The target is a DUF6292 domain-containing protein.

Target sequence: MVRMDELTVGLAGYVQAVAEQVGVPPEGTEFEVSDTATAYLGLAEGAGRDLMLLWNEVHGWSIAVETDPTEPPVVLAQLGVSLVPPPRAVARFVEDVLAGRRGSDRPAVDDGRDALTARLRPYVRDRD

Starting minibinder sequence: SPYIYKKLLRYKDYVEYDKDGNEIPIMVKIYLVEDKDGNERKVKFKRTEHNGVVTREETPLPQ

This is the structural model for those sequences.
């Protein structure tokens, strides 16, 4: 068995924890660790909007809307502050944006992969 | 596009570097689409920006 690194396992756990808080099923989530760590959650929306919750290790969480499939999505708001805020804080951010309340425009601060791995360590789950 | 785009399934963006160290921003999306015959399938859309030039690729994915 190829051993997954701690960053990958931690991010997987974190994305699942966020998905649970925002009500997105696992098939609506995706993450990848490559040159840049990224995650995506497709927000379920009864109003017909193509909203998505995006994360990357450079800027953290943001909410975006798709306006043209062939173009980048339009960012509506950024959570800011931390790359790995508590999942409940991410859910609050989503609720605020959907309610039309202004979110932060300030992206999170990226302080490197070692710091990111440490912040995700609580989400490295039951390997036993 | 020969497809009707139904649902975004996956999104990521990242940066690659050419041999001279120049950034190559890349965006990848996977969509659930409907072809002209009404059949659902997945397509991959890739947008690459290199030295100010944008390229776009749309690749059907296996069933």
């Amino acid at each position: 068995m190829v051993r997954m690194d701690e960053l990958t396992v931690g991010l997987a756990g974190y994305v699942q924890a966020v998905a649970e808080q925002v009500g997105v099923p696992p098939e609506g989530t995706e993450f990848e660790v490559s040159d840049t760590a990224t995650a995506y959650l497709g927000l379920a929306e009864g109003a017909g909007r193509d909203l998505m919750l995006l994360w990357n290790e450079v800027h953290g969480w943001s909410i975006a809307v798709e306006t043209d499939p062939t173009e980048p999505p339009v960012v509506l708001a950024q959570l800011g502050v931390s790359l790995v805020p508590p999942p409940r804080a991410v859910a609050r951010f989503v609720e605020d944006v959907l309610a039309g309340r202004r979110g932060s425009d300030r992206p999170a601060v990226d302080d490197g992969r070692d710091a990111l791995t440490a912040r995700l360590r609580p989400y490295v789950r039951d390997r036993d | 596009s020969p497809y009707i785009y139904k649902k975004l399934l996956r999104y990521k963006d990242y940066v690659e570097y050419d041999k001279d160290g120049n950034e190559i921003p890349i965006m990848v999306k996977i969509y659930l689409v409907e072809d002209k015959d009404g059949n659902e399938r997945k397509v991959k859309f890739k947008r690459t920006e290199h030295n100010g030039v944008v390229t776009r690729e749309e690749t059907p994915l296996p069933q």

All structures and outcomes here are computed predictions, not measurements.

The first step is R10F, on the binder's first strand, where Arg10 lies against the target's Glu30 and forms salt bridges with it and Glu32. For this variant, we'd expect binding to be far stronger than the starting design's. Phe10 gives up the salt bridges but still touches Glu30 and reaches the target's Phe31 and Tyr40. Despite its acidic residues, this patch seems to reward a flat, nonpolar ring. The variant becomes the working design.

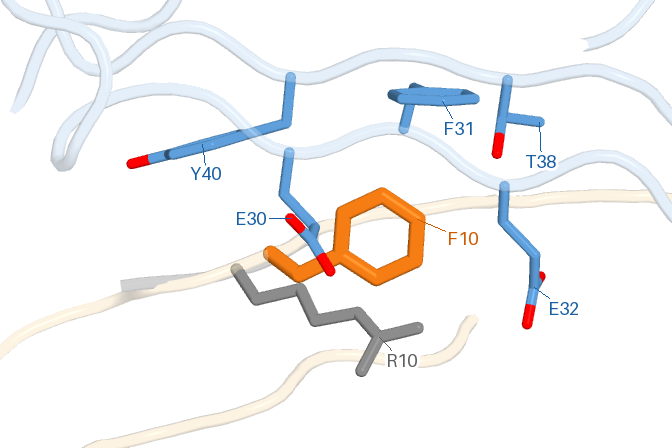
R10F beside target Glu30, Phe31, Glu32, Thr38 and Tyr40, with the old side chain gray, the new one orange and the target's residues blue. These views use one predicted model apiece and draw its polar contacts as dashes; the text counts only contacts that most of the models share.

Next, F10M swaps that ring, with its contacts to target Glu30, Phe31 and Tyr40, for a flexible chain. In the prediction, this variant seems to bind far less strongly than the working design. Met10 touches only Glu30, which suggests that being hydrophobic is not enough and that the ring's shape matters. Phe10 stays.

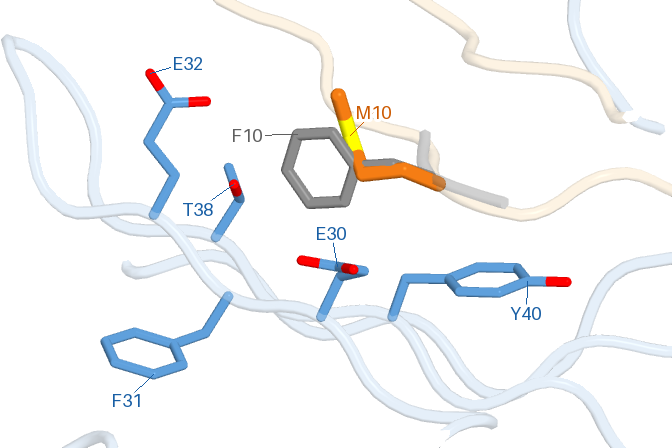
F10M with target Glu30, Phe31, Glu32, Thr38 and Tyr40.

L8Y changes a first-strand leucine that rests against the target's Tyr40 and Met52 and makes a backbone hydrogen bond to Tyr40. The computed verdict is a much worse binder. No reliable placement on the target emerges for this variant, so there are no new contacts to explain the drop. The working design keeps Leu8.

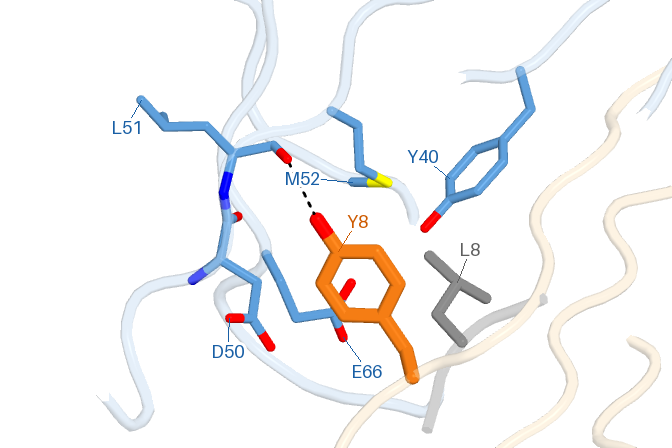
L8Y with target Tyr40, Asp50, Leu51, Met52 and Glu66.

Further along the strand, Y14S shortens a tyrosine that only grazes the target's Thr36. If the binder acquires this mutation, the complex is predicted to be less stable. Ser14 makes no lasting contact, although the binder's Tyr11 now reaches target Met52 and its Lys12 hydrogen-bonds to target Ser34. These contacts don't readily explain the loss. Tyr14 is retained.

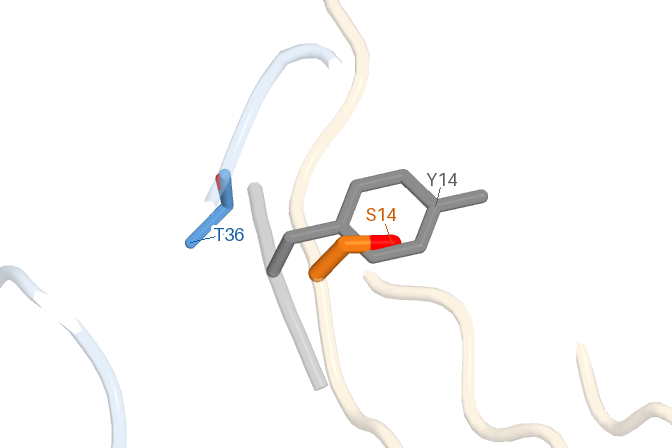
Y14S next to the target's Thr36.

The next step pairs Y31F on the second strand with F45I on the third. The binder's Tyr31 touches target Glu66 and Pro69 and hydrogen-bonds to the glutamate, while its Phe45 leans on target Thr70. Together, the mutations are predicted to enhance affinity.

The binder's new Phe31 keeps only Pro69, and Ile45 still meets Thr70. Its Lys29 and Arg56 also settle against Pro69 and Thr70, respectively. Trimmer side chains may let this target loop sit more snugly, though neither mutation can be credited alone. Both join the working design.

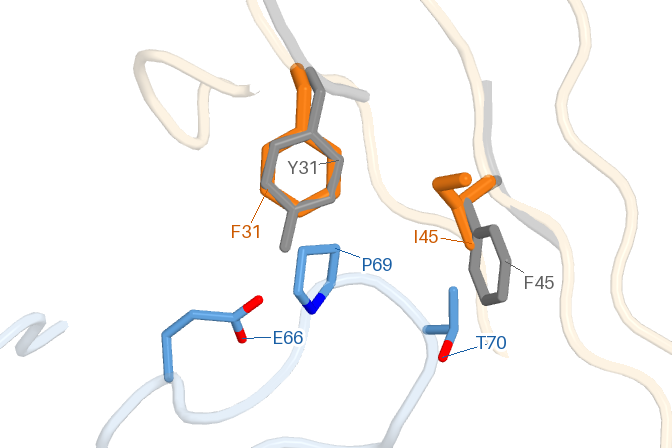
Y31F and F45I with target Glu66, Pro69 and Thr70.

L8K and P62K add two lysines. One replaces the leucine lying on target Tyr40 and Met52, and the other a loop proline with no regular target contact. With this pair, the binder is expected to bind far less avidly. Lys8 touches Tyr40, Met52 and Glu66 and forms a salt bridge with target Asp50, but the backbone hydrogen bond to Tyr40 is gone. Lys62 finds no steady partner. Position 8 is the likelier cause, though the pairing leaves that open. Neither mutation is kept.

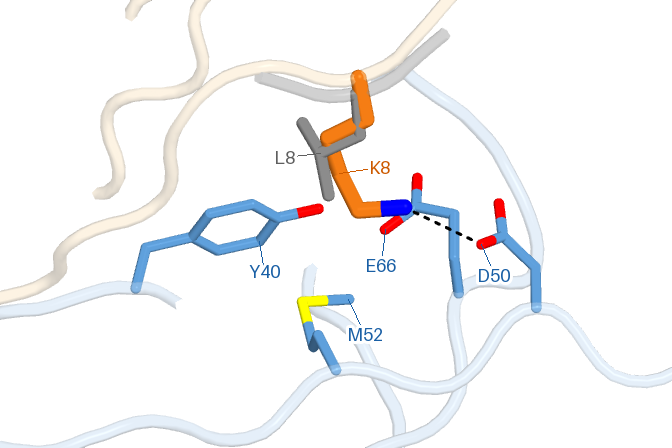
L8K with target Tyr40, Asp50, Met52 and Glu66.

F10Y adds a hydroxyl to the binder's Phe10, which in the working design now contacts target Glu30, Phe31, Glu32 and Tyr40. We'd expect this variant's binding to be weaker. Tyr10 hydrogen-bonds to Glu32 and stays on Glu30, but loses both aromatic neighbors. Satisfying the hydroxyl may draw the ring out of its seat, and Phe10 remains.

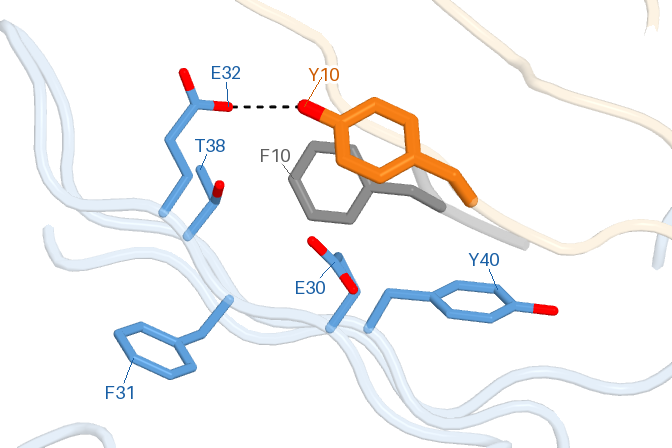
F10Y among target Glu30, Phe31, Glu32, Thr38 and Tyr40.

On the binder's fourth strand, R56I replaces an arginine that touches target Thr70 and forms a salt bridge with Glu71. As modelled, the variant seems to bind more strongly than the working design. Ile56 keeps just the Thr70 contact. The binder's Arg47 trades its own salt bridge with Glu71 for a hydrogen bond to the Thr70 backbone, and its Lys29 loses a salt bridge with target Glu66.

Salt bridges exposed to water often contribute little, so compact packing and a backbone hydrogen bond could be worth more here. R56I is carried forward.

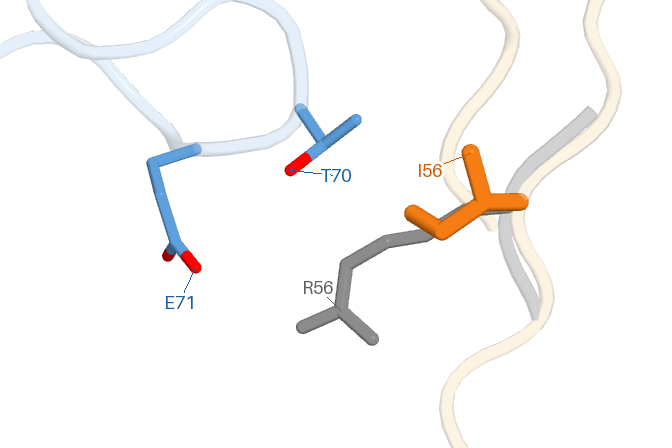
R56I with target Thr70 and Glu71.

K12R and F31V come together. Lys12, on the binder's first strand, lies against target Glu32 and Thr38 and pairs with the glutamate's charge, while the binder's Phe31 covers target Pro69. The prediction is a much poorer binder.

Arg12 keeps the lysine's contacts and adds hydrogen bonds to target Ser34, Thr38 and the Thr36 backbone, and other contacts appear elsewhere. But Val31 no longer holds Pro69, Ile45 leaves Thr70, and Phe10 slips off the target's Phe31 and Glu32. The lost packing probably outweighs the gains, though the blame can't be divided between the mutations. Both are dropped.

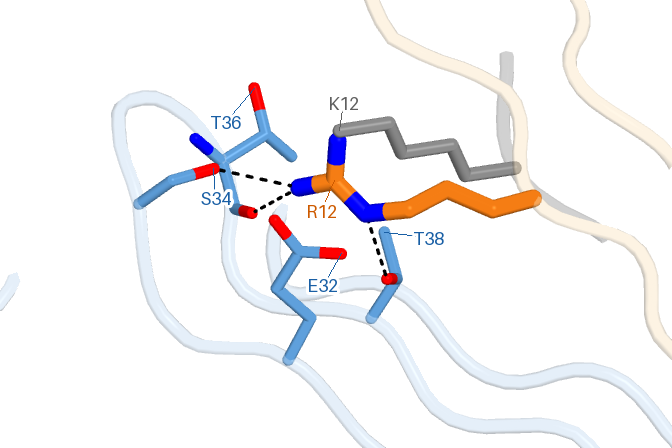
K12R with target Glu32, Ser34, Thr36 and Thr38.

I45Y puts an aromatic ring where the binder's isoleucine meets target Thr70. With this mutation in place, the complex is predicted to be far less stable. Tyr45 contacts Pro69 instead. Among other shifts, the binder's Lys29 exchanges its hydrogen bond to the Pro69 backbone for one to the backbone of target Thr67, and Phe10 loses target Glu32. The bulky ring may disturb how the target loop is seated. Ile45 stays.

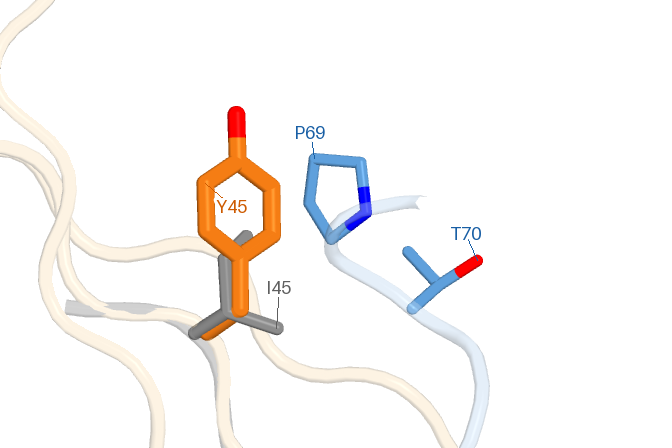
I45Y with target Pro69 and Thr70.

Y11F and K29M each remove a polar group. The binder's Tyr11 sits against target Leu54 and Pro73. Its Lys29, on the second strand, touches target Pro69 and hydrogen-bonds to the backbone of Asp68, Pro69 and Glu71. The pair is computed to reduce affinity sharply. The variant has no dependable bound arrangement to inspect. Methionine cannot donate lysine's hydrogen bonds, which makes K29M a plausible cause, but Y11F may contribute. Neither is adopted.

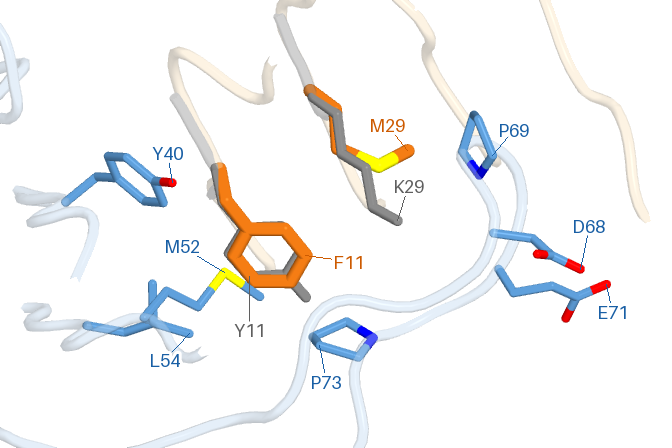
K29M and Y11F, overlaid on the earlier design's pose, with target Tyr40, Met52, Leu54, Asp68, Pro69, Glu71 and Pro73.

F31W enlarges the binder ring that rests on target Pro69. With F31W, the prediction is that the binder may well hold the target less avidly. Trp31 touches both Pro69 and Glu66, and salt bridges return between binder Lys29 and target Glu66 and between binder Arg47 and target Glu71. However, Arg47 loses its hydrogen bond to the Thr70 backbone, and Leu8 loses contact with Glu66. The larger ring seems to nudge its neighbors into a less favorable arrangement, and the binder keeps Phe31.

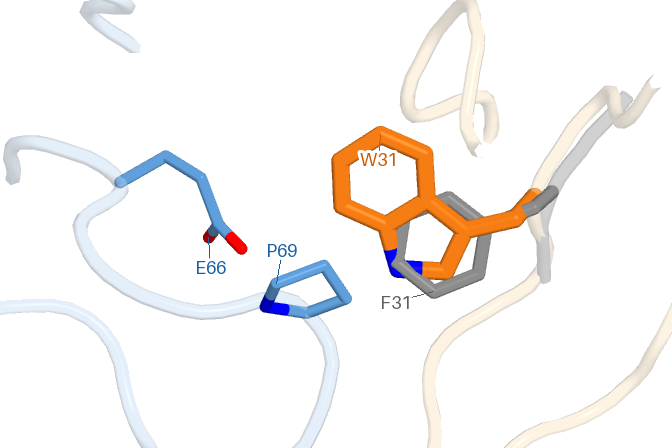
F31W with target Glu66 and Pro69.

I45V trims one carbon from the isoleucine beside target Thr70. Here we'd expect binding on par with the working design's. Val45 preserves the contact, so a small, branched, nonpolar side chain appears to be sufficient. With no clear gain, Ile45 remains.

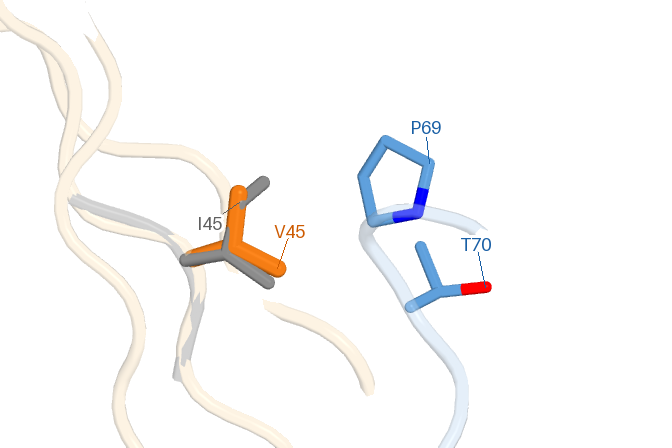
I45V beside target Pro69 and Thr70.

F10K and K12R both alter the first strand, where Phe10 spans target Glu30, Phe31, Glu32 and Tyr40, and Lys12 meets Glu32 and Thr38. The modelled variant seems to bind far less strongly than the working design. Lys10 contacts only Glu30 and Arg12 only Glu32, each forming a salt bridge. The mutations aren't separated here, but the result fits the earlier signs that matching charges is a poor substitute for the Phe10 ring. Both are set aside.

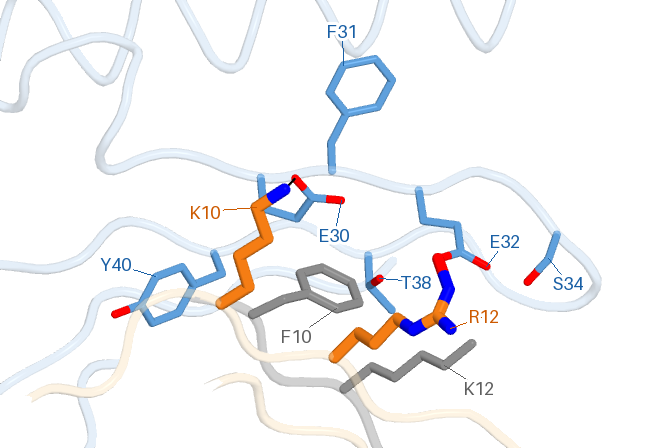
F10K and K12R with target Glu30, Phe31, Glu32, Ser34, Thr38 and Tyr40.

F31K puts a positive charge in place of the binder's ring on target Pro69. This one is predicted to be a far worse binder. Lys31 forms a salt bridge with target Glu66, as does the binder's Lys29, but position 31 no longer touches Pro69. Aromatic rings stack well on proline, and the charge pairs apparently cannot make up for that loss. The working design is unchanged.

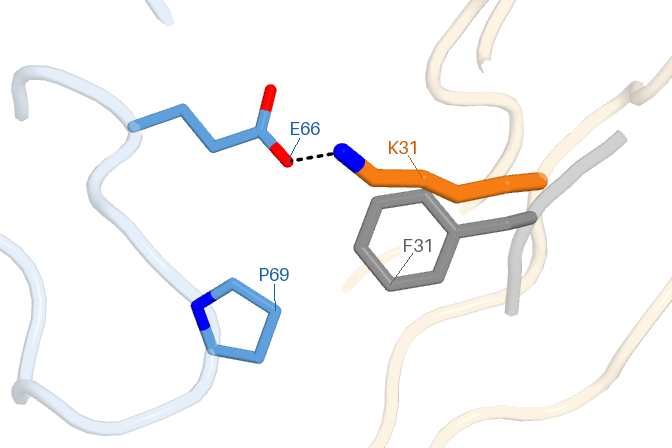
F31K near target Glu66 and Pro69.

On the third strand, R47I replaces an arginine that lies along target Pro72 and hydrogen-bonds to the Thr70 backbone. Should the binder take on R47I, the complex is expected to be less stable. Ile47 touches Thr70 but makes neither of the old contacts, and the binder's Ile45 loses its hold on Thr70. The same substitution was favored at position 56, but this site probably needs arginine's reach and hydrogen-bond donors. Arg47 stays.

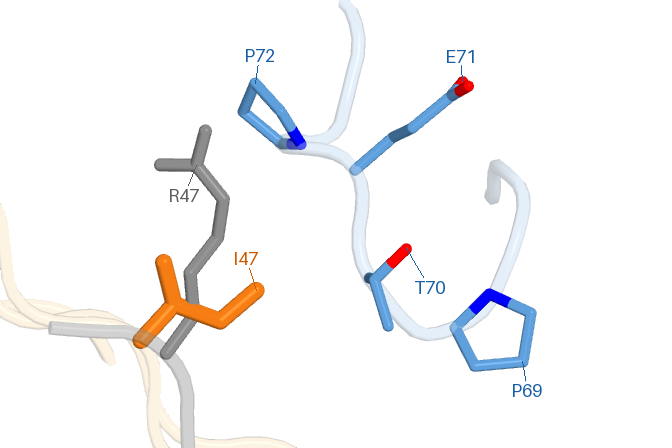
R47I with target Pro69, Thr70, Glu71 and Pro72.

L8W revisits the binder's Leu8, which now touches target Tyr40, Met52 and Glu66 and retains its backbone hydrogen bond to Tyr40. The mutation is predicted to reduce affinity. Trp8 keeps all of this and adds target Thr67, while Ile45 comes away from target Thr70. Leucine may simply have the better shape. Size alone is no explanation, since tyrosine is smaller than tryptophan and cost more in its own step. Leu8 is retained.

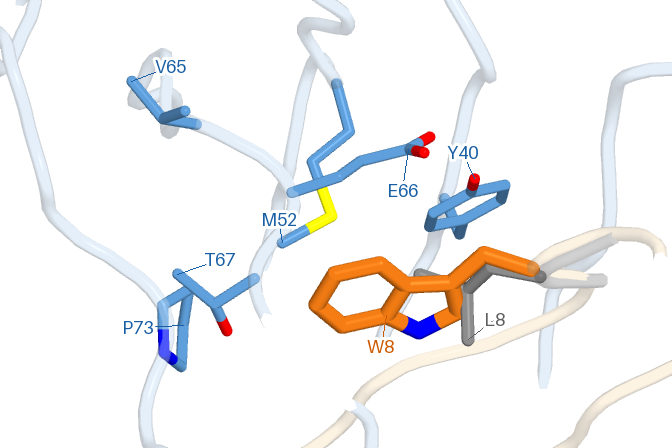
L8W with target Tyr40, Met52, Val65, Glu66, Thr67 and Pro73.

Y11M exchanges the first-strand tyrosine on target Leu54 and Pro73 for methionine. With Y11M, the binder is expected to bind much as before. Met11 keeps both contacts and adds target Met52, suggesting that nonpolar bulk matters more here than a ring or a hydroxyl. The working design keeps Tyr11.

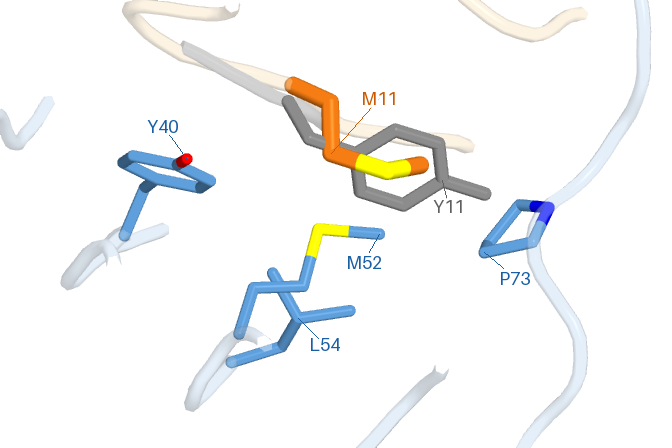
Y11M with target Tyr40, Met52, Leu54 and Pro73.

F10L and K29Y change two parts of the interface at once. Phe10 lies across target Glu30, Phe31, Glu32 and Tyr40, and Lys29 bonds to the backbone of target Asp68, Pro69 and Glu71. For this variant, we'd expect far weaker binding than the working design's. Its position on the target is too uncertain to yield contacts. Leucine lacks the flat ring and tyrosine lacks the ammonium group, so either mutation or both could be responsible. Neither is carried forward.

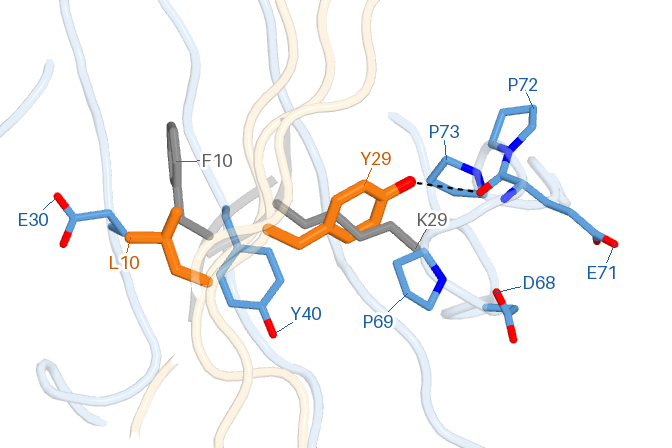
K29Y and F10L, overlaid on the earlier design's pose, with target Glu30, Tyr40, Asp68, Pro69, Glu71, Pro72 and Pro73.

The best design overall carries R10F, Y31F, F45I and R56I. It is predicted to bind far better than the start, and its interface is modelled with confidence.

Final sequence: SPYIYKKLLFYKDYVEYDKDGNEIPIMVKIFLVEDKDGNERKVKIKRTEHNGVVTIEETPLPQ

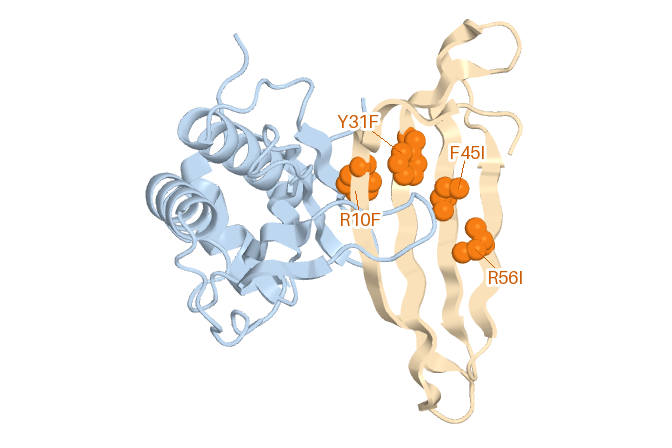
The whole final complex, with the target pale blue, the binder pale orange and the side chains that differ from the start as orange spheres.

Along the target's strands, the predictions favor well-fitted nonpolar side chains. The clearest preference is phenylalanine at binder position 10, across target Glu30, Phe31, Glu32 and Tyr40, where arginine, methionine and even tyrosine fall short. Leucine suits position 8, with its backbone hydrogen bond to Tyr40, better than either aromatic replacement. Position 11 accepts tyrosine or methionine. Lys12 supplies a salt bridge to target Glu32, and Tyr14 is preferred to serine for unclear reasons.

Around the target's loop from Glu66 to Pro73, the favored design combines hydrogen bonds to the backbone, from Lys29 and Arg47, with close packing. That means phenylalanine at binder position 31 against Pro69, and isoleucine or valine at 45 and isoleucine at 56 against Thr70. The predictions argue against bulkier rings at 31 and 45, and against giving up packing for salt bridges, however inviting the target's acidic residues look.